A lysine on a surface loop stood out at this site on the glucose-specific phosphotransferase enzyme IIA component from Bacillota: the starting antibody Fv met it with a salt bridge, hydrogen bonds and packing, all from CDR-L3.

Target sequence: MMNLFKKNKPIDILSPMSGKIVPLEEVDDKAFSERRLGEGIAIKITDGKVIAPFDGEITSTYKSNHCVVIRSKEGIELLIHVGLETIKLKGEGFTQHVALMQEVKQGDVILEADLELLKEKGKSLMSPIIITNMGRVESIEKVEGNVEKGLSKIMTVTLKKSKY

Starting Fv: VH: QVQLVQSGAEVKKPGSSVKVSCKASGYTFDIYGISWVRQAPGQGLEWIGGIIIIFDYINYNAKFQGRVTITVDKSTTTAYMELSSLRSEDTAVYFCARDREPPLGDFLDVWGQGTTVTVSS VL: DIQMTQSPSSLSASVGDRVTITCKASQSIGMYLAWYQQKPGKAPKFLIYAASKLGSGVPDRFSGSGSGTDFTLTISSLQPEDFATYFCQQSFSYTDTFGQGTKLEIK

The predicted pose of the binder on its target:
């Protein structure tokens, strides 16, 4: 009786940013490369506009406007972190377009980064994208190559079955 | 079980320094923050400063600028707050608290028991 | 700094009463508001984050609401263990600030 239920259907996650996918282990920041915050990928971004990868809710923001967490309808919590060490810019070069608890639609602009300013300040454009609630996750398939925000798939996620 | 255990009470003279310790256990120390909050007798809560440990990112309340230093020792999972040039108005209970930083937002979900610091001549 | 003003400063109530405590910010803080309960001689206890989200293990008689500058903590049916001082906290700015507290006493 316990094994009569099928696995949950895979959930495709569209890219929130444009650039080239980089494996997380190649990110020059141990917080990400060692999976301390969760599993995912990075994008070496070519454009500073960051969009919602799916319909969902903004569940966390930072005072420096460089990072958000968005939760999907299925319960995936996705952390989107622009650049590396960009918390230390204290908001310089970032404009956040969303607030904590805001509901968003796929494609809505979440934040914008001034990439020329980030380069000028010596900040890496490597931008991690992390699933933070890995306890909900059965498996992840990762994509490689170049991606366009709102168009390209970056990950396919299978969630664990709900007990109810 | 998540726990923050602070060092014992201190009696200090004006002009001296105090260093309060906060030993964390029961969780992954590096991926959270630690904030320091004080409460003078009969008064409300005052945020002193905090650290996001994994990013080595420290903020201080400007009221304490130049007098406070927050440090951590990752090997012993212990945070420290040192307040110098003590005055009688620094008499308070000093708390450490786990700052539940991303992904869950900014709030202080677990508190130490408090350390009473008395500054008197 | 963002000033947080709680109302009332104190109130008396009976077991079973509905109690409402307000917190007003000197500028918009969105939903970056938390509530804490503190009993005499004890550390504060976390209740609510993001203005309305209950902490783990917090009874559902506690609820929070509001956004921007005006926030409310409600206890729907007061229990004996709820007599305490309540603090709101904003975390919108780089300097966190607390309200002055609301002392809830038994009538």
């Amino acid at each position: 009786m316990m094994n009569l239920f099928k696995k949950n259907k895979p959930i495709d996650i569209l890219s929130p940013m444009s650039g080239k996918i980089v494996p997380l282990e190649e990110v020059d920041d141990k917080a990400f490369s060692e999976r301390r915050l969760g599993e995912g990928i990075a994008i070496k971004i070519t454009d500073g506009k960051v969009i919602a990868p799916f319909d969902g809710e903004i569940t966390s923001t930072y005072k420096s406007n460089h990072c958000v967490v968005i939760r999907s309808k299925e319960g995936i919590e996705l952390l989107i972190h622009v650049g590396l060490e960009t918390i230390k810019l204290k908001g310089e070069g970032f404009t956040q377009h969303v607030a904590l608890m805001q509901e968003v639609k796929q494609g809505d602009v979440i934040l914008e980064a001034d990439l020329e300013l980030l380069k000028e300040k010596g900040k890496s454009l490597m931008s991690p994208i992390i699933i933070t609630n890995m306890g909900r996750v059965e498996s992840i398939e990762k994509v490689e190559g170049n991606v366009e925000k709102g168009l390209s798939k970056i990950m396919t996620v299978t969630l664990k079955k709900s007990k109810y | 079980q998540v726990q923050l255990v602070q060092s014992g009470a201190e009696v200090k003279k004006p002009g001296s320094s105090v260093k309060v310790s906060c030993k964390a256990s029961g969780y992954t120390f590096d991926i959270y923050g630690i904030s320091w909050v004080r409460q003078a007798p009969g008064q409300g809560l005052e945020w002193i400063g905090g650290i996001i440990i994994i990013f080595d990112y420290i903020n201080y309340n400007a009221k304490f600028q130049g007098r406070v230093t927050i440090t951590v020792d990752k090997s012993t999972t212990t945070a420290y707050m040192e307040l110098s040039s003590l005055r009688s108005e620094d008499t308070a209970v000093y708390f450490c608290a786990r700052d539940r930083e991303p992904p869950l937002g900014d709030f202080l979900d677990v508190w130490g028991q408090g350390t009473t610091v008395t500054v008197s001549s | 700094d963002i000033q947080m003003t709680q109302s009332p400063s104190s109130l008396s109530a009976s077991v079973g009463d509905r109690v409402t405590i307000t917190c007003k910010a000197s500028q918009s803080i969105g939903m970056y508001l938390a509530w804490y309960q503190q009993k005499p001689g004890k550390a504060p206890k976390f209740l609510i984050y993001a203005a309305s989200k209950l902490g783990s293990g917090v009874p559902d008689r506690f609820s929070g609401s509001g956004s921007g500058t005006d926030f409310t903590l409600t206890i729907s049916s007061l229990q004996p263990e709820d007599f305490a001082t309540y603090f709101c906290q904003q975390s919108f700015s780089y300097t966190d600030t607390f309200g002055q507290g609301t002392k809830l006493e038994i009538k």

Nothing here was measured: the structures were computed, and every binding outcome was inferred from them. Numbering runs sequentially along each chain; binder residues are marked VH or VL, and unmarked residues belong to the target.

That lysine was K63. Elsewhere, CDR-H2 lay against a largely hydrophobic patch around A31, F32 and I87, bordered by the basic R36, K88 and K90. CDR-H3 reached the strand carrying S60 and Y62, while CDR-L1 and CDR-L2 covered L100 and M101. Each candidate was compared with the baseline, the best design up to that point.

The first candidate, VL S93G in CDR-L3, was predicted to boost binding and became the baseline. Serine had hydrogen-bonded to K63 through its backbone, and glycine kept that bond, which needs no side chain. The unchanged contact did not explain the gain, though glycine may have let the loop settle more comfortably.

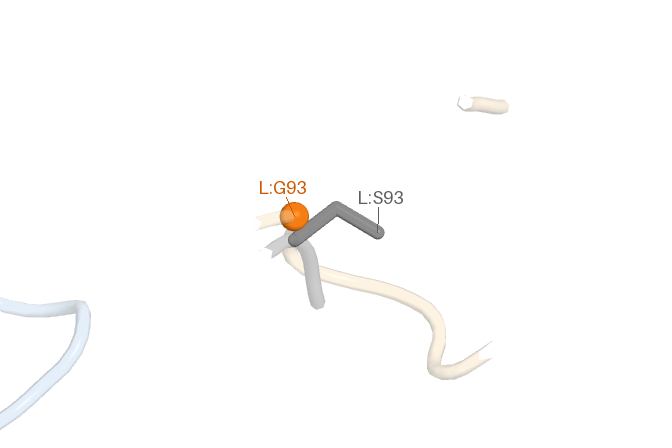
VL S93G, with no target residue near enough to draw; close-ups show the old side chain in gray, the new one in orange and target residues in blue. Dashes in these pictures mark polar contacts in a single prediction; the text counts only contacts that most of the models share.

With VH D30Y in CDR-H1, the modelled interface deteriorated sharply. The aspartate had formed a salt bridge with R36, whereas the tyrosine variant could not be placed reliably on the target. Trading a small counter-charge for a bulky neutral ring was a plausible cause.

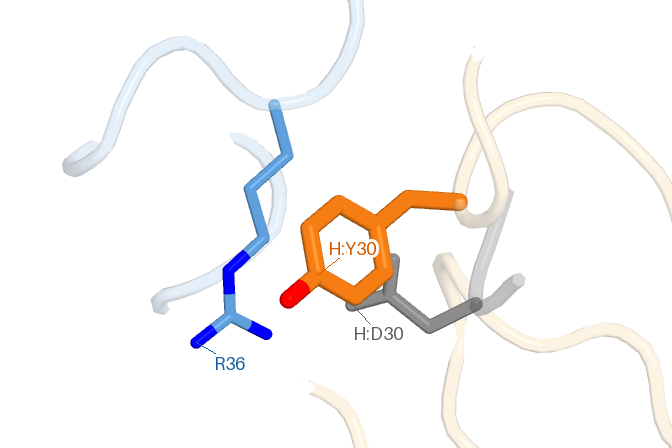
VH D30Y beside target R36.

VH F55Y in CDR-H2 was predicted to be very harmful. The phenylalanine had nestled among F32, L37, Y62, H81 and I87, and with tyrosine no dependable binding geometry emerged. The two differ only by a hydroxyl, which suggests that this mostly nonpolar pocket lacked either the room or a hydrogen-bond partner for it.

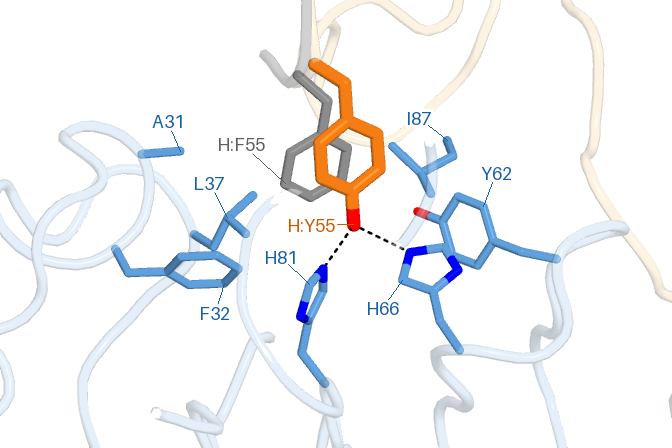
VH F55Y among target A31, F32, L37, Y62, H66, H81 and I87.

Shortening an acidic side chain in CDR-H3, VH E101D, was predicted to diminish binding greatly. Neither residue held a steady contact with the target, so direct contacts offered no explanation. Farther away, VH Y57 lost its packing against K90, VL A50 left M101, and VH K74 came near the similarly charged R36, hinting at a shift in how the whole Fv sat.

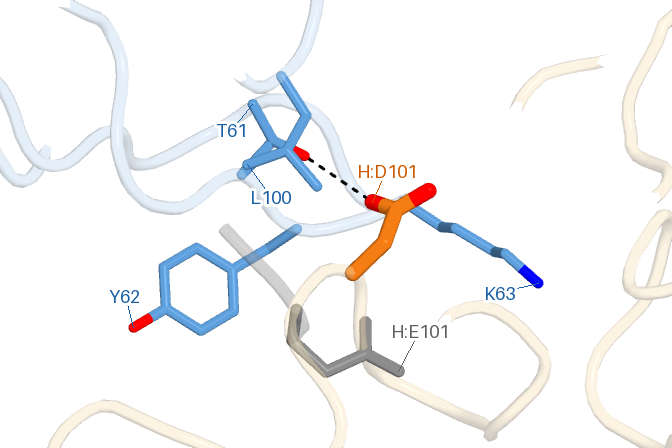
VH E101D, with the old binder laid onto the new pose, near target T61, Y62, K63 and L100.

The charge reversal VL D96K in CDR-L3 was predicted to be harmful. A salt bridge with K63 gave way to a lysine facing a lysine, and the backbone hydrogen bond from VL G93 to K63 disappeared too. Repulsion probably loosened the loop's hold.

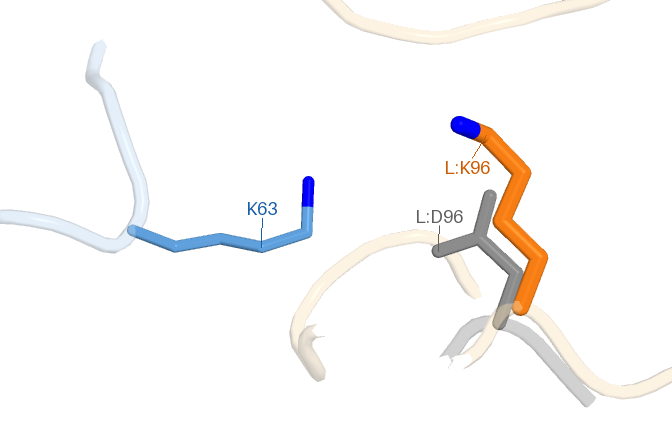
VL D96K beside target K63.

Isoleucine at the same position, VL D96I, made the modelled interface deteriorate severely. The baseline had paired aspartate with K63, but this complex was too uncertain for new contacts to be read. A branched, nonpolar side chain may have been a poor neighbour for the lysine's charged tip, beyond any cost of losing the salt bridge.

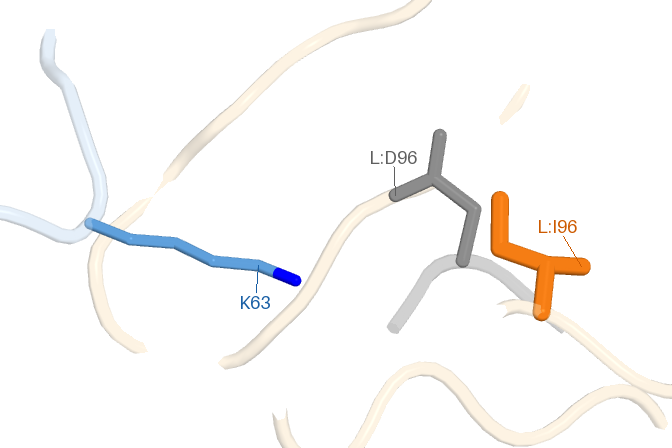
VL D96I with target K63.

VH D106K in CDR-H3 was predicted to diminish binding substantially. The aspartate had only grazed T61, but the longer lysine brought a positive charge close to K63. New packing of VH D30 against R36 did not make up for it. As with VL D96K, repulsion from K63 was the likely problem.

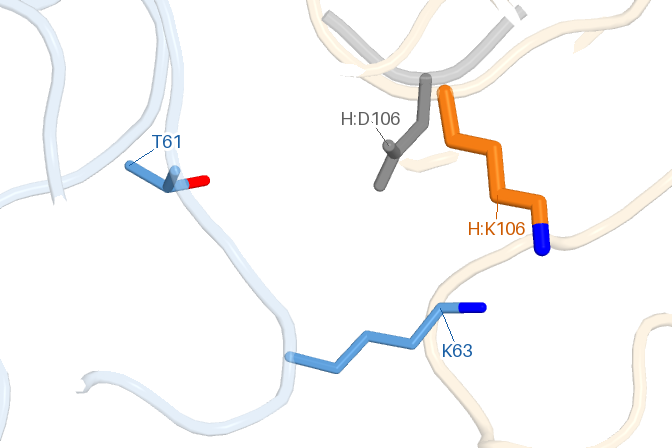
VH D106K near target T61 and K63.

With VH D99G, also in CDR-H3, the modelled interface improved greatly, and the mutation joined VL S93G in the baseline. Neither aspartate nor glycine touched the target consistently, although VH F55 exchanged its contact with Y62 for one with A31. That small rearrangement hardly accounted for so large a gain. Removing a charge or freeing the backbone at the base of the loop may have helped indirectly.

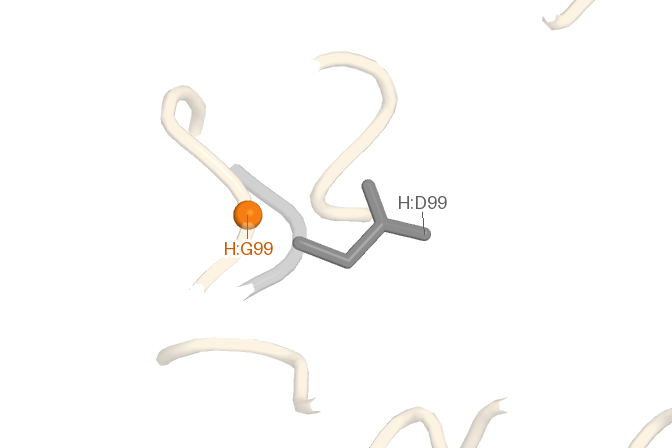
VH D99G, with no target residue close enough to be shown.

VL Y32N in CDR-L1 was predicted to be helpful and was carried forward. Tyrosine had hydrogen-bonded to the backbone and side chain of T61 and rested against L100; asparagine kept only the L100 contact. Meanwhile, VH E101 gained a hydrogen bond to S60, and VH F55 took over from VH I31 against L37. The smaller residue perhaps allowed the VH loops to seat better, outweighing the lost bonds.

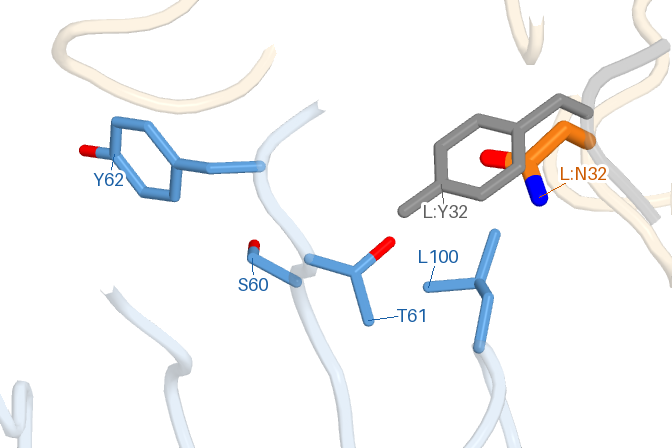
VL Y32N with target S60, T61, Y62 and L100.

The CDR-H2 mutation VH I54D was predicted to diminish binding sharply. Isoleucine had lain against A31, R36 and L37. Aspartate still touched A31 and R36, even forming a salt bridge with the arginine, but it lost L37. Its neighbour VH F55 came away from A31 and L37, and VH K74 approached the positive R36. Hydrophobic coverage seemed to be worth more here than an added ion pair.

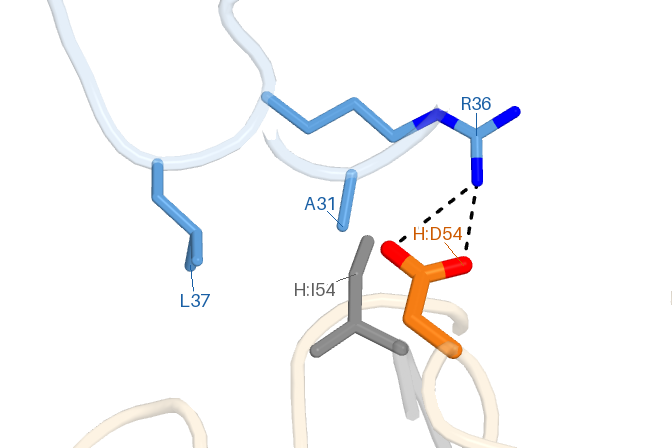
VH I54D against target A31, R36 and L37.

VH E101D, tried again on the updated baseline, left the modelled interface about as good as before and was not adopted. The glutamate by now hydrogen-bonded to S60 but also sat near the negative E77. Aspartate merely brushed S60, so a lost bond and relieved repulsion may have cancelled out. The contrast with its earlier result showed that a mutation's predicted effect can depend on the surrounding sequence.

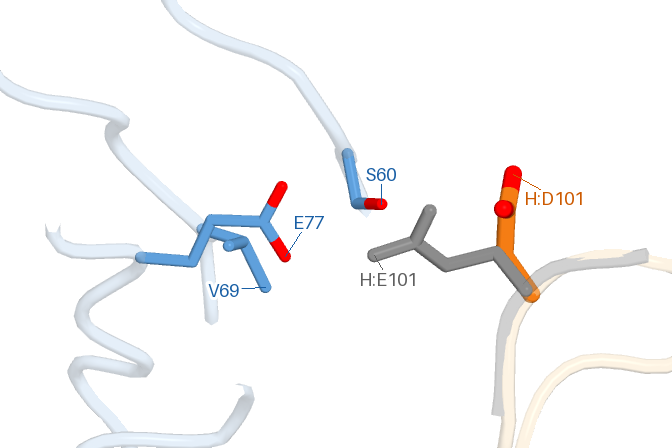
VH E101D near target S60, V69 and E77.

VH Y57E in CDR-H2 was predicted to be harmless but no help, so tyrosine stayed. Its ring had stretched along I87, K88 and K90, while glutamate kept the I87 contact and formed salt bridges with both lysines. Hydrogen bonds appeared from the VH D56 backbone to K88 and from VH N59 to K90, and VL Y94 switched its hydrogen bonding from the backbones of K63 and K90 to that of S64. Lysine offers both a nonpolar stem and a charged tip, and engaging either apparently served equally well.

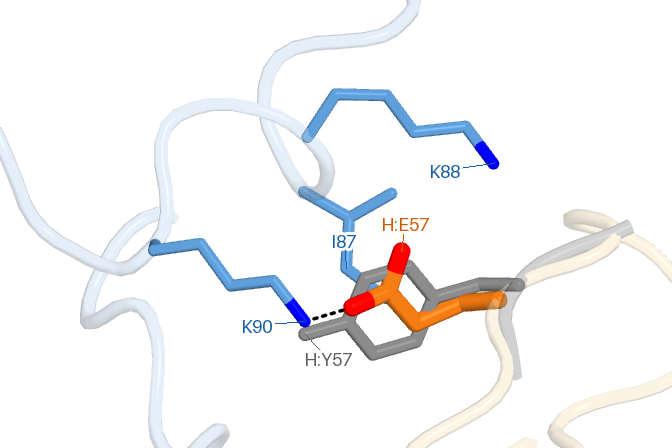
VH Y57E alongside target I87, K88 and K90.

Predicted binding hardly moved with VL Y94D in CDR-L3, and the baseline stood. Tyrosine had packed against K63 and K90 and hydrogen-bonded to their backbones, whereas aspartate made only glancing contact with K63. The contacts did not explain why this cost so little, though general attraction to the nearby lysines might have compensated.

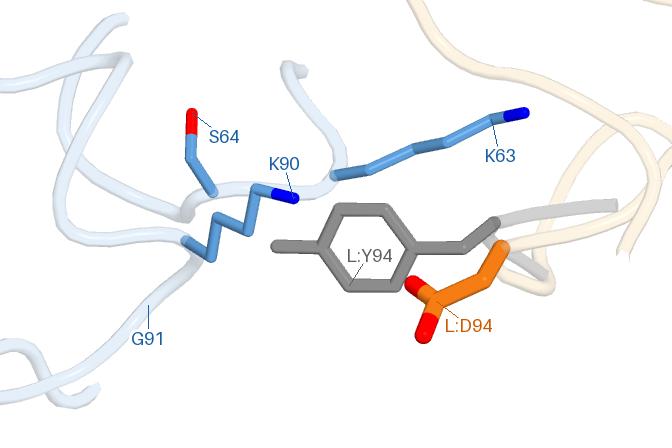
VL Y94D near target K63, S64, K90 and G91.

Phenylalanine there, VL Y94F, was likewise predicted to be harmless, with no gain to carry forward. The hydrogen bonds went with the hydroxyl, but the ring lay against K63, S64 and K90. Elsewhere, VH P103 replaced VH F55 against L37. Together, the candidates at this position suggested that the tyrosine's hydrogen bonds were dispensable.

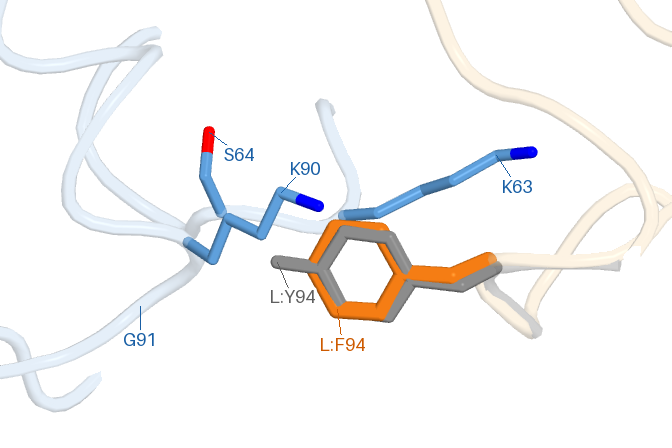
VL Y94F with target K63, S64, K90 and G91.

VL D96Q was predicted neither to boost nor to diminish binding, and was not kept. Glutamine gave up the K63 salt bridge and found no lasting contact of its own. VH I52 and VH N59 picked up contacts with Y62, VH I31 replaced VH F55 at L37, and VH E101 left both S60 and E77. The salt bridge thus appeared nonessential on this baseline. A neutral polar residue may suit the position better than lysine or isoleucine, although those were tested on an earlier baseline.

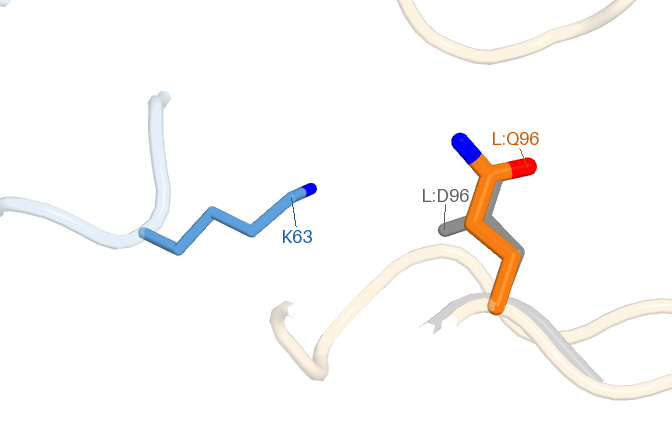
VL D96Q beside target K63.

The best design overall combined VL S93G, VH D99G and VL Y32N. It was predicted to bind far better than the starting Fv, and its interface was modelled with confidence.

Final Fv: VH: QVQLVQSGAEVKKPGSSVKVSCKASGYTFDIYGISWVRQAPGQGLEWIGGIIIIFDYINYNAKFQGRVTITVDKSTTTAYMELSSLRSEDTAVYFCARGREPPLGDFLDVWGQGTTVTVSS VL: DIQMTQSPSSLSASVGDRVTITCKASQSIGMNLAWYQQKPGKAPKFLIYAASKLGSGVPDRFSGSGSGTDFTLTISSLQPEDFATYFCQQSFGYTDTFGQGTKLEIK

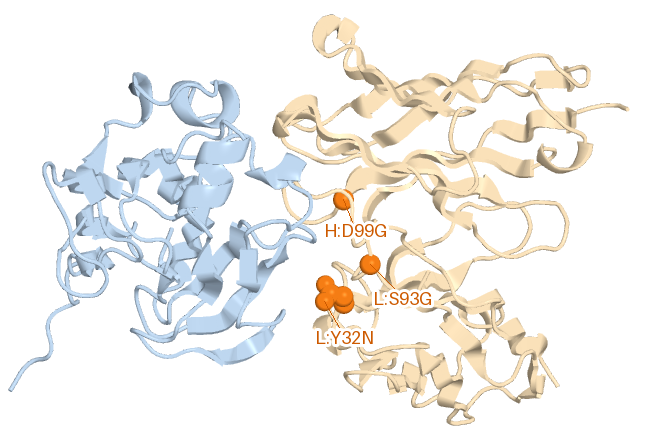
The final complex, with the target in pale blue, the binder in pale orange and the side chains changed from the start as orange spheres.

The predictions favored a binder that covered the patch around A31, F32 and L37 with nonpolar side chains, VH I54 and VH F55, and met R36 with the acidic VH D30. Near K63, they favored an acidic or neutral polar residue at VL 96 and aspartate over lysine at VH 106. VH P103 and VH L104 against Y62, with VH F107 and the VL loops over L100 and M101, rounded out the interface. There was latitude at VH 57, which took tyrosine or glutamate, and at VL 94, which took an aromatic ring or aspartate. The predicted gains all came from smaller residues: glycine at VL 93 and VH 99, and asparagine at VL 32. The changes to avoid were positive charge near K63, isoleucine at VL 96, a bulky neutral ring at VH 30, and added polarity at VH 54 or VH 55, even when it brought a new salt bridge.